Scientist: The target is mycothiol-dependent maleylpyruvate isomerase metal-binding domain-containing protein, from Actinomycetes.

Target sequence: MTELSTLSPAERHRAVAATFAGVADAITDWDAQTPVPEWRAREVVGHLVEWLPGFLAMTGVELPGAPSDAAEPAAAFGQLTEAVQALLDAPDASRIVSTQMFGDKPVDGLIDQFYTADVFMHTWDLARSNGIIPDLDPAFAKTLHDGLEAMGPMLQQSGQFGAPIPVPDGTDEATALMAFIGRDPAFGA

Starting minibinder: SELEKYQIYIFLVFMGVKAKKLTSEQAIKKLRQAVKELLEEVKDIYKQINFLKIIKKLYKPFLNPKEKEEMKDLKKEVDEKIEKLEKLLQ

Folding the sequences together gives this model.
């Protein structure tokens, strides 16, 4: 297991996307229910494909080669990953853009903060839909958990997260993170 | 900061619409409430204007044409609030 917190944004995305892709390659039922009530397994990839280009376009950042849909989910995620990795590996990956929403930020920082974290968490949703235990870095899961906890009750009010579900002491950090954002920690167990 | 928490919140609401976790009606209700609370808690008129403009910026990347039509009254309300606040600065 790679310690994600020590990586650059480009290295972190490569590692996180590889873990997601490994889960996607193991999916046998793309119509299986996920821990997200509105989503079957294929909609996890659909979510990722659909929101990121729009988010980057707000800053004037294009994502060449991104897929237009996720009709073939594993292939679409592969195309999306290649497009994102190309941006992150480019010499100008750290150029500053105006987000208007979050101030002036480097492009790779935006992807790292919003997209790579989303891929990490949705790896759990995808894996659990098909009974897979995902290999997610515990230290990075704790970092995300602490950050989301600091946001307070607005998370639940957004409609994106459910109420936190308590877990026993000793529960692995990835499961604890996902329970905190309202996923059933026992889903697909 | 409180402003950053509201900015993240509205981003999450628009993501919910794009992910089909929220209807336009649910999103309008949440966004109206967030605007009300922010305008009560954040006194800096420039920050208020900037926040309202962020809501407008999220329409294009996260809403399809049907959703844009369904949320047009909210957009008009946001436009009117921006105009009123900008007049206070003149």
């Amino acid at each position: 297991m790679t310690e994600l917190s020590t990586l650059s944004p480009a290295e972190r995305h490569r590692a996180v996307a590889a873990t997601f892709a490994g889960v996607a390659d193991a999916i046998t039922d793309w119509d299986a229910q996920t821990p997200v009530p509105e989503w079957r397994a294929r909609e996890v990839v659909g979510h990722l494909v659909e929101w990121l280009p729009g988010f980057l376009a707000m800053t004037g950042v294009e994502l060449p080669g991104a897929p237009s849909d996720a009709a073939e989910p594993a292939a679409a995620f592969g195309q999306l990953t290649e497009a994102v990795q190309a941006l992150l590996d480019a010499p100008d990956a750290s150029r500053i853009v105006s987000t208007q929403m979050f101030g002036d930020k480097p492009v790779d920082g935006l992807i790292d903060q919003f997209y790579t974290a989303d891929v990490f968490m949705h790896t759990w949703d995808l894996a659990r839909s098909n009974g897979i235990i995902p290999d997610l870095d515990p230290a990075f899961a704790k970092t995300l958990h602490d950050g989301l906890e600091a946001m307070g009750p607005m998370l639940q009010q957004s409609g994106q997260f459910g109420a936190p579900i308590p877990v026993p002491d000793g529960t692995d950090e990835a499961t604890a993170l996902m329970a905190f954002i309202g996923r059933d920690p026992a889903f697909g167990a | 900061s409180e402003l950053e928490k509201y900015q993240i919140y509205i981003f999450l609401v628009f993501m919910g619409v794009k992910a089909k976790k929220l209807t336009s009606e649910q999103a309008i209700k949440k966004l109206r409430q967030a605007v009300k609370e922010l305008l009560e808690e954040v006194k800096d008129i420039y920050k208020q204007i900037n926040f309202l403009k962020i809501i407008k910026k999220l329409y294009k990347p996260f809403l399809n044409p049907k959703e844009k039509e369904e949320m047009k009254d909210l957009k008009k309300e946001v436009d009117e609030k921006i105009e009123k606040l900008e007049k206070l600065l003149q």

All structures and mutation effects here come from computational predictions, not measurements. What does p.Gly16Ala do to the binder?

Colleague: Predicted binding is stronger. Gly16, in helix 1, only grazes the target's Gln160, whereas alanine rests against Gly159 and Gln160 and makes a backbone hydrogen bond to the latter. The methyl group probably fills a small gap and steadies the helix. This design becomes the template, the basis for further mutations and comparisons.

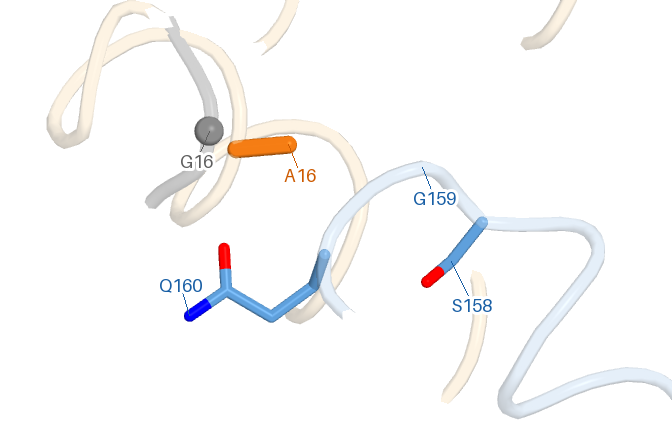
The p.Gly16Ala site, with the old residue in gray, the new in orange, and target Ser158, Gly159 and Gln160 in blue. These views use one predicted model apiece and draw its polar contacts as dashes; the description keeps to bonds found in a majority of the models.

Scientist: What about p.Leu12Lys + p.Ala19Leu, both in helix 1?

Colleague: The modelled interface deteriorates sharply. In the template, Leu12 lies against target Leu155, Ser158 and Gln160, while Ala19 touches target Trp39 and forms a backbone hydrogen bond with it. The mutant cannot be placed reliably. A buried charge at 12 or crowding at 19 could be responsible, but this design cannot separate them.

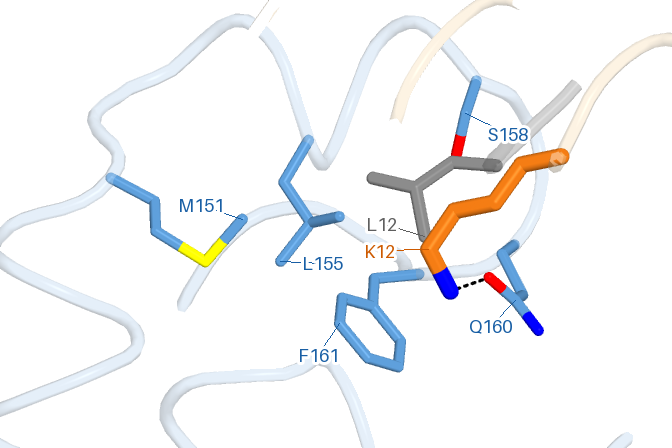
The p.Leu12Lys site, with target Leu155, Ser158, Gln160 and Phe161.

Scientist: And p.Leu22Phe?

Colleague: It is predicted to destabilize the complex greatly. Leu22, in the loop after helix 1, meets target Gly159 in the template. No trustworthy arrangement emerges with phenylalanine, perhaps because a rigid ring fits poorly so near the target's backbone.

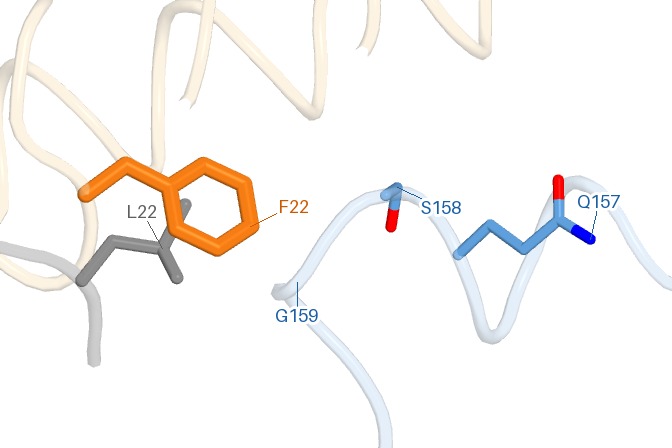
The p.Leu22Phe site, with target Gln157, Ser158 and Gly159.

Scientist: How does the charge reversal p.Lys57Glu fare in helix 3?

Colleague: The modelled interface improves, and the mutation joins the template. Lysine hardly reaches target Met58 and Gln100. Glutamate contacts both, plus Thr99, and hydrogen-bonds to the backbone of Gln100 and Met101. A carboxylate can accept bonds from backbone NH groups, as lysine's amine cannot, which may explain the gain. Binder Asn50 and Lys53 also engage target Gln100, although binder Leu58 loses target Met101.

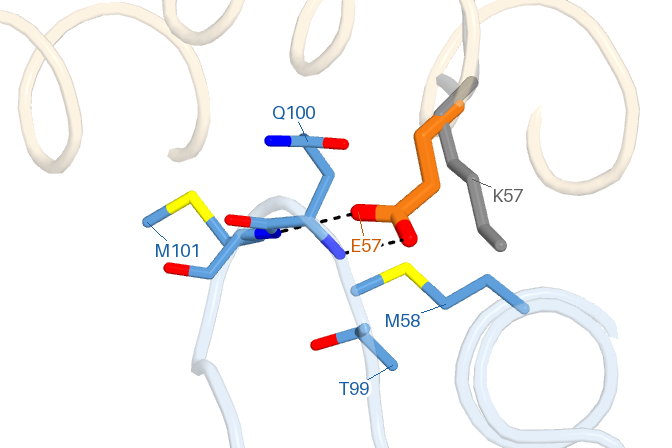
The p.Lys57Glu site, with target Met58, Thr99, Gln100 and Met101.

Scientist: What does a glutamate do in helix 1, with p.Ala19Glu?

Colleague: Predicted binding is much weaker. Glu19 hydrogen-bonds to target His47 and Gln160, but gives up alanine's packing and backbone bond with target Trp39. The new polar contacts apparently cannot replace a small residue's close fit against that ring.

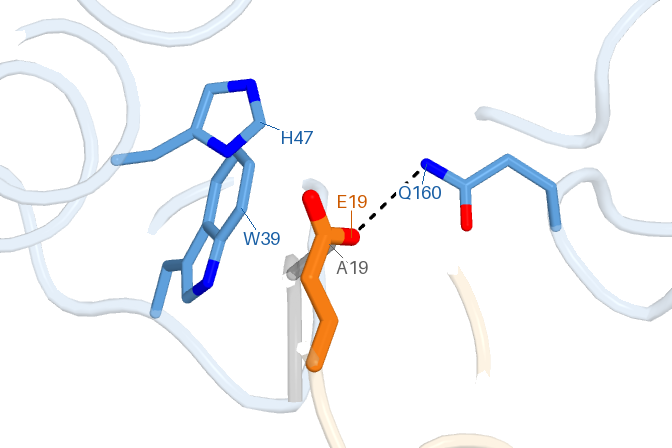
The p.Ala19Glu site, with target Trp39, His47 and Gln160.

Scientist: And p.Met15Gln, one turn earlier?

Colleague: The modelled interface deteriorates badly. Methionine leans on target Trp51, while glutamine meets His47 and Gln160 instead. Binder Ala16 also loses its bond to target Gln160, and binder Lys18 its salt bridge with target Glu50. The tryptophan seems to need a nonpolar partner.

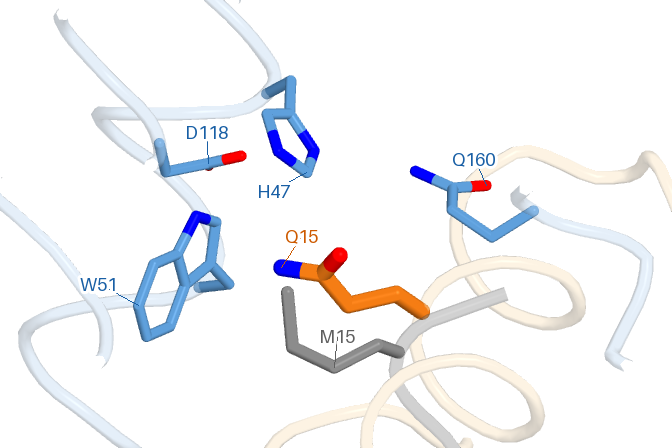
The p.Met15Gln site, with target His47, Trp51, Asp118 and Gln160.

Scientist: What happens with p.Lys30His in helix 2?

Colleague: Binding is predicted to be far weaker, with no dependable placement of the binder. Lys30 hydrogen-bonds to the backbone of target Gln157 and lies along Ser158. Histidine is shorter and mostly neutral, so it probably cannot reproduce that bond.

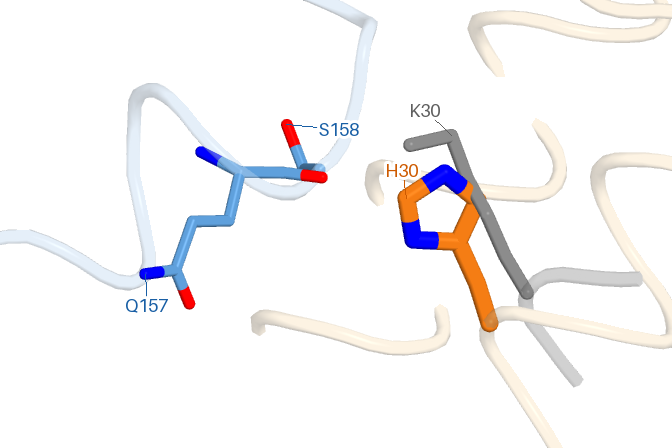
The p.Lys30His site, with target Gln157 and Ser158.

Scientist: How about p.Leu58Tyr in helix 3?

Colleague: That is predicted to destabilize the complex severely. Tyrosine keeps leucine's contact with the target's Met58 and adds Met101. However, binder Phe11 loses that same Met101, and binder Asn50 and Lys53 let go of target Gln100. The larger ring may gain its contact at its neighbours' expense.

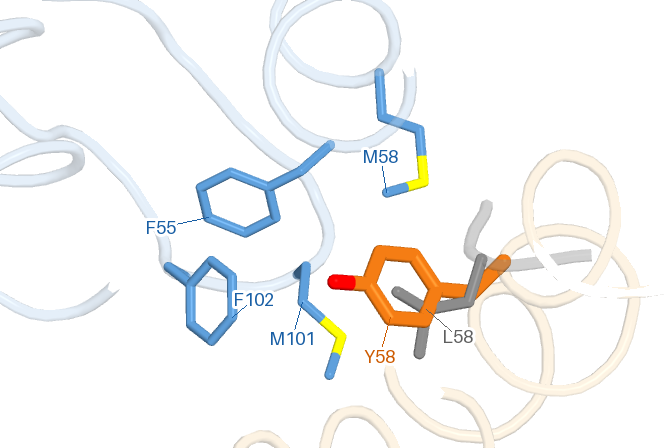
The p.Leu58Tyr site, with target Phe55, Met58, Met101 and Phe102.

Scientist: What comes of removing a hydroxyl in helix 1, with p.Tyr6Phe?

Colleague: Predicted binding is much weaker. Either ring sits against target Met154, and the only contact lost is a hydrogen bond elsewhere, between binder Asn50 and target Gln100. The contacts don't explain so large an effect.

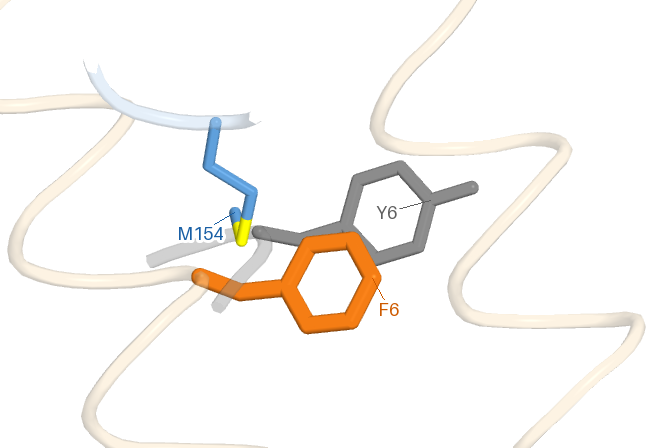
The p.Tyr6Phe site, with target Met154.

Scientist: And p.Tyr9Glu, a turn along?

Colleague: The modelled interface deteriorates, though less steeply. Tyr9 spans target Met154, Gln157 and Ser158. Glutamate retains only Met154, which binder Tyr6 no longer touches. A broad aromatic face likely covers this target helix better than a charged side chain does.

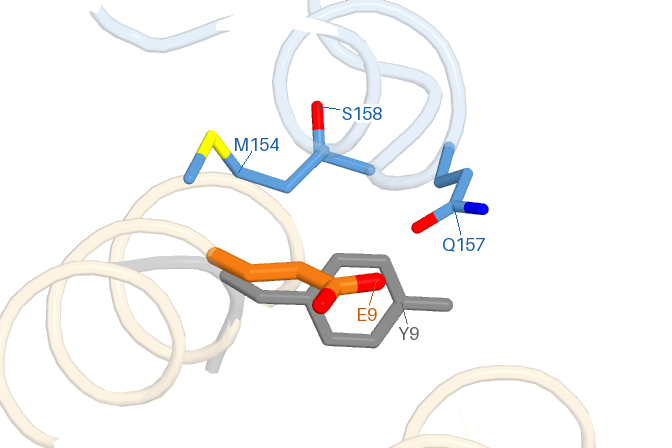
The p.Tyr9Glu site, with target Met154, Gln157 and Ser158.

Scientist: Back at position 15, what does p.Met15Ser give?

Colleague: Far weaker predicted binding, and no reliable model of the complex. Serine is probably too short and polar to replace methionine against target Trp51. Like the glutamine design, this suggests a need for hydrophobic reach.

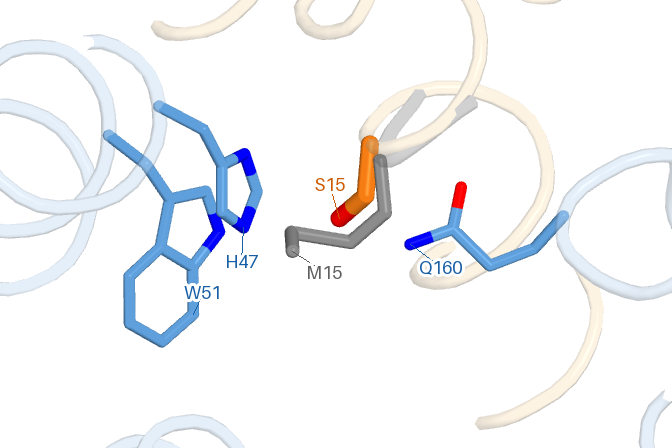
The p.Met15Ser site, with target His47, Trp51 and Gln160.

Scientist: What about p.Leu12Ile + p.Lys53Asn?

Colleague: The pair is predicted to destabilize the complex greatly, leaving the binder's position uncertain. In the current template, Leu12 nestles among target Leu155, Ser158, Gln160 and Phe161, and Lys53 in helix 3 touches target Gln100. Isoleucine branches nearer the backbone and may fit poorly, while asparagine may fall short. Either or both could matter.

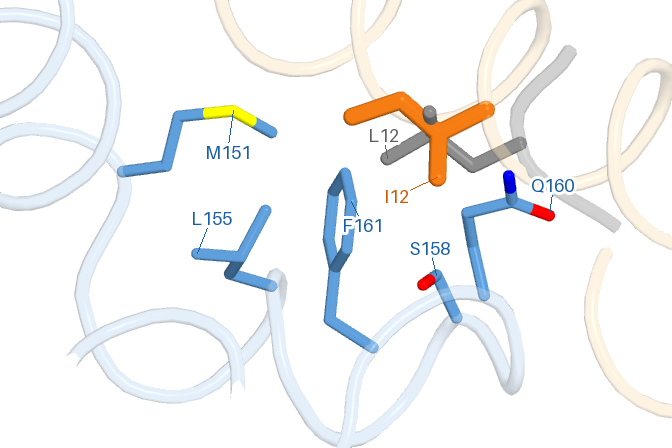
The p.Leu12Ile site, with target Leu155, Ser158, Gln160 and Phe161.

Scientist: How does p.Pro61Phe fare?

Colleague: It is predicted to stabilize the complex, so the template takes it on. Both residues contact target Ala57 and Met58 from helix 3, so no new partner explains the gain. Phenylalanine may cover that nonpolar patch more fully, and replacing proline may ease the helix.

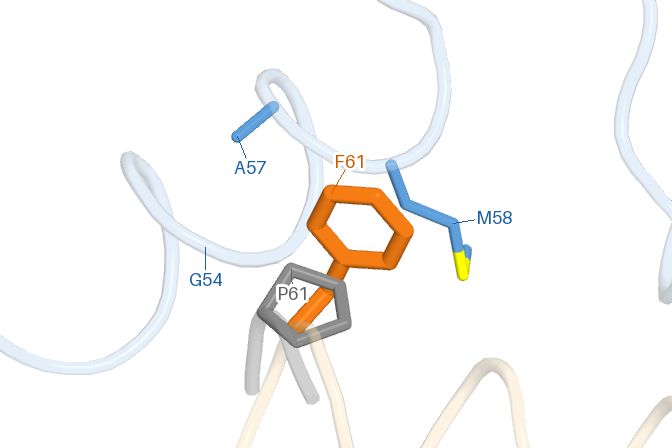
The p.Pro61Phe site, with target Gly54, Ala57 and Met58.

Scientist: And p.Gln7Lys in helix 1?

Colleague: Predicted binding is about the same, and the template keeps glutamine. Both side chains rest on target Met101, plausibly through the methylene groups they share.

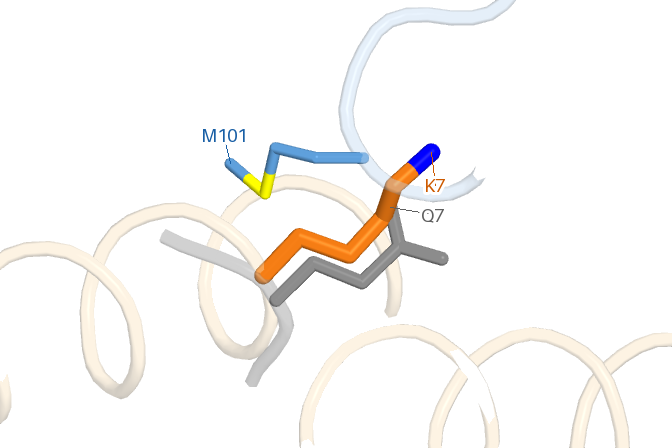
The p.Gln7Lys site, with target Met101.

Scientist: What does p.Ile8Met + p.Phe62Leu do?

Colleague: The modelled interface improves, and both mutations enter the template. In helix 1, Met8 keeps isoleucine's contact with target Met151 and also reaches Phe114. In helix 3, Leu62 stays on target Phe55 but drops phenylalanine's contact with Gly54. Methionine's flexible reach or leucine's smaller bulk could help, but neither is tested alone.

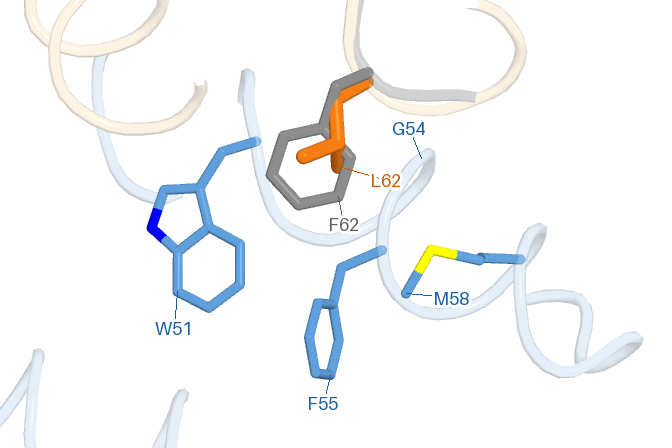
The p.Phe62Leu site, with target Trp51, Gly54, Phe55 and Met58.

Scientist: How does p.Gln7Lys behave on this template?

Colleague: Again, predicted binding is essentially unchanged, so Gln7 stays. The contact with target Met101 persists, and the added charge finds no new partner.

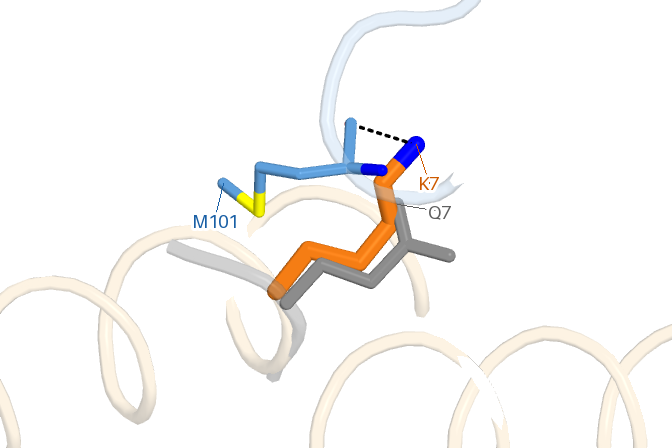
The p.Gln7Lys site on this template, with target Met101.

Scientist: And p.Ile54Ala in helix 3?

Colleague: The modelled interface holds about steady, and the template retains isoleucine. Alanine still touches target Gln100 and Met101. Binder Leu58 gains target Met101 while binder Asn50 loses its bond to target Gln100. Isoleucine's extra bulk appears dispensable.

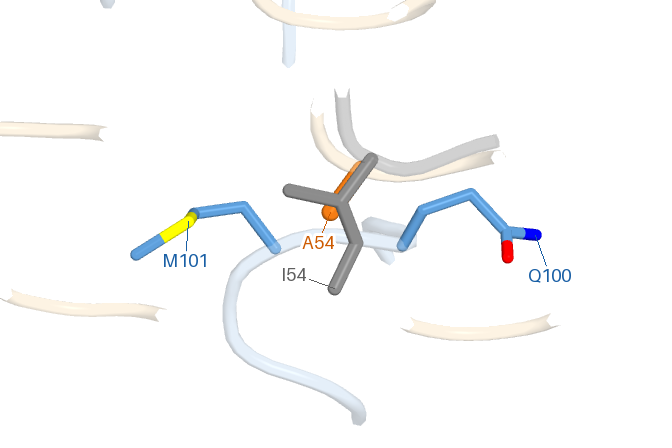
The p.Ile54Ala site, with target Gln100 and Met101.

Scientist: Which design ranks best overall?

Colleague: The one carrying p.Ile8Met + p.Gly16Ala + p.Lys57Glu + p.Pro61Phe + p.Phe62Leu. Its predicted binding is far stronger than the starting design's, and its interface is modelled with confidence.

Its sequence: SELEKYQMYIFLVFMAVKAKKLTSEQAIKKLRQAVKELLEEVKDIYKQINFLKIIKELYKFLLNPKEKEEMKDLKKEVDEKIEKLEKLLQ

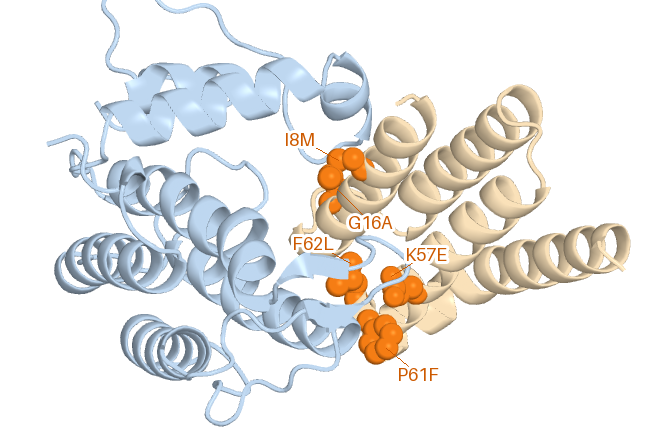
The whole final complex, with the target in pale blue, the binder in pale orange and side chains that differ from the start as orange spheres.

Scientist: So what does this target want from a binder?

Colleague: The predictions favor a largely hydrophobic face on helix 1. Binder Tyr6 and Tyr9 cover target Met154, Met8 and Phe11 meet target Phe114, Leu12 sits by target Leu155 and Phe161, and Met15 reaches target Trp51. Alanine is favored at 16 and 19, against target Gln160 and Trp39 respectively, and leucine at 22, beside target Gly159.

They also favor side chains that hydrogen-bond to the target's backbone: binder Lys30 to Gln157, and binder Glu57 to Gln100 and Met101. On helix 3, nonpolar Leu58, Phe61 and Leu62 cover the target patch around Phe55 and Met58. Binder positions 7 and 54 tolerate the substitutions tried.

The predictions argue against polar replacements at 15, glutamate at 9 or 19, histidine at 30, aromatic rings in place of Leu22 or Leu58, and removing Tyr6's hydroxyl. Changing Leu12 also looks risky, though that evidence comes only from paired mutations.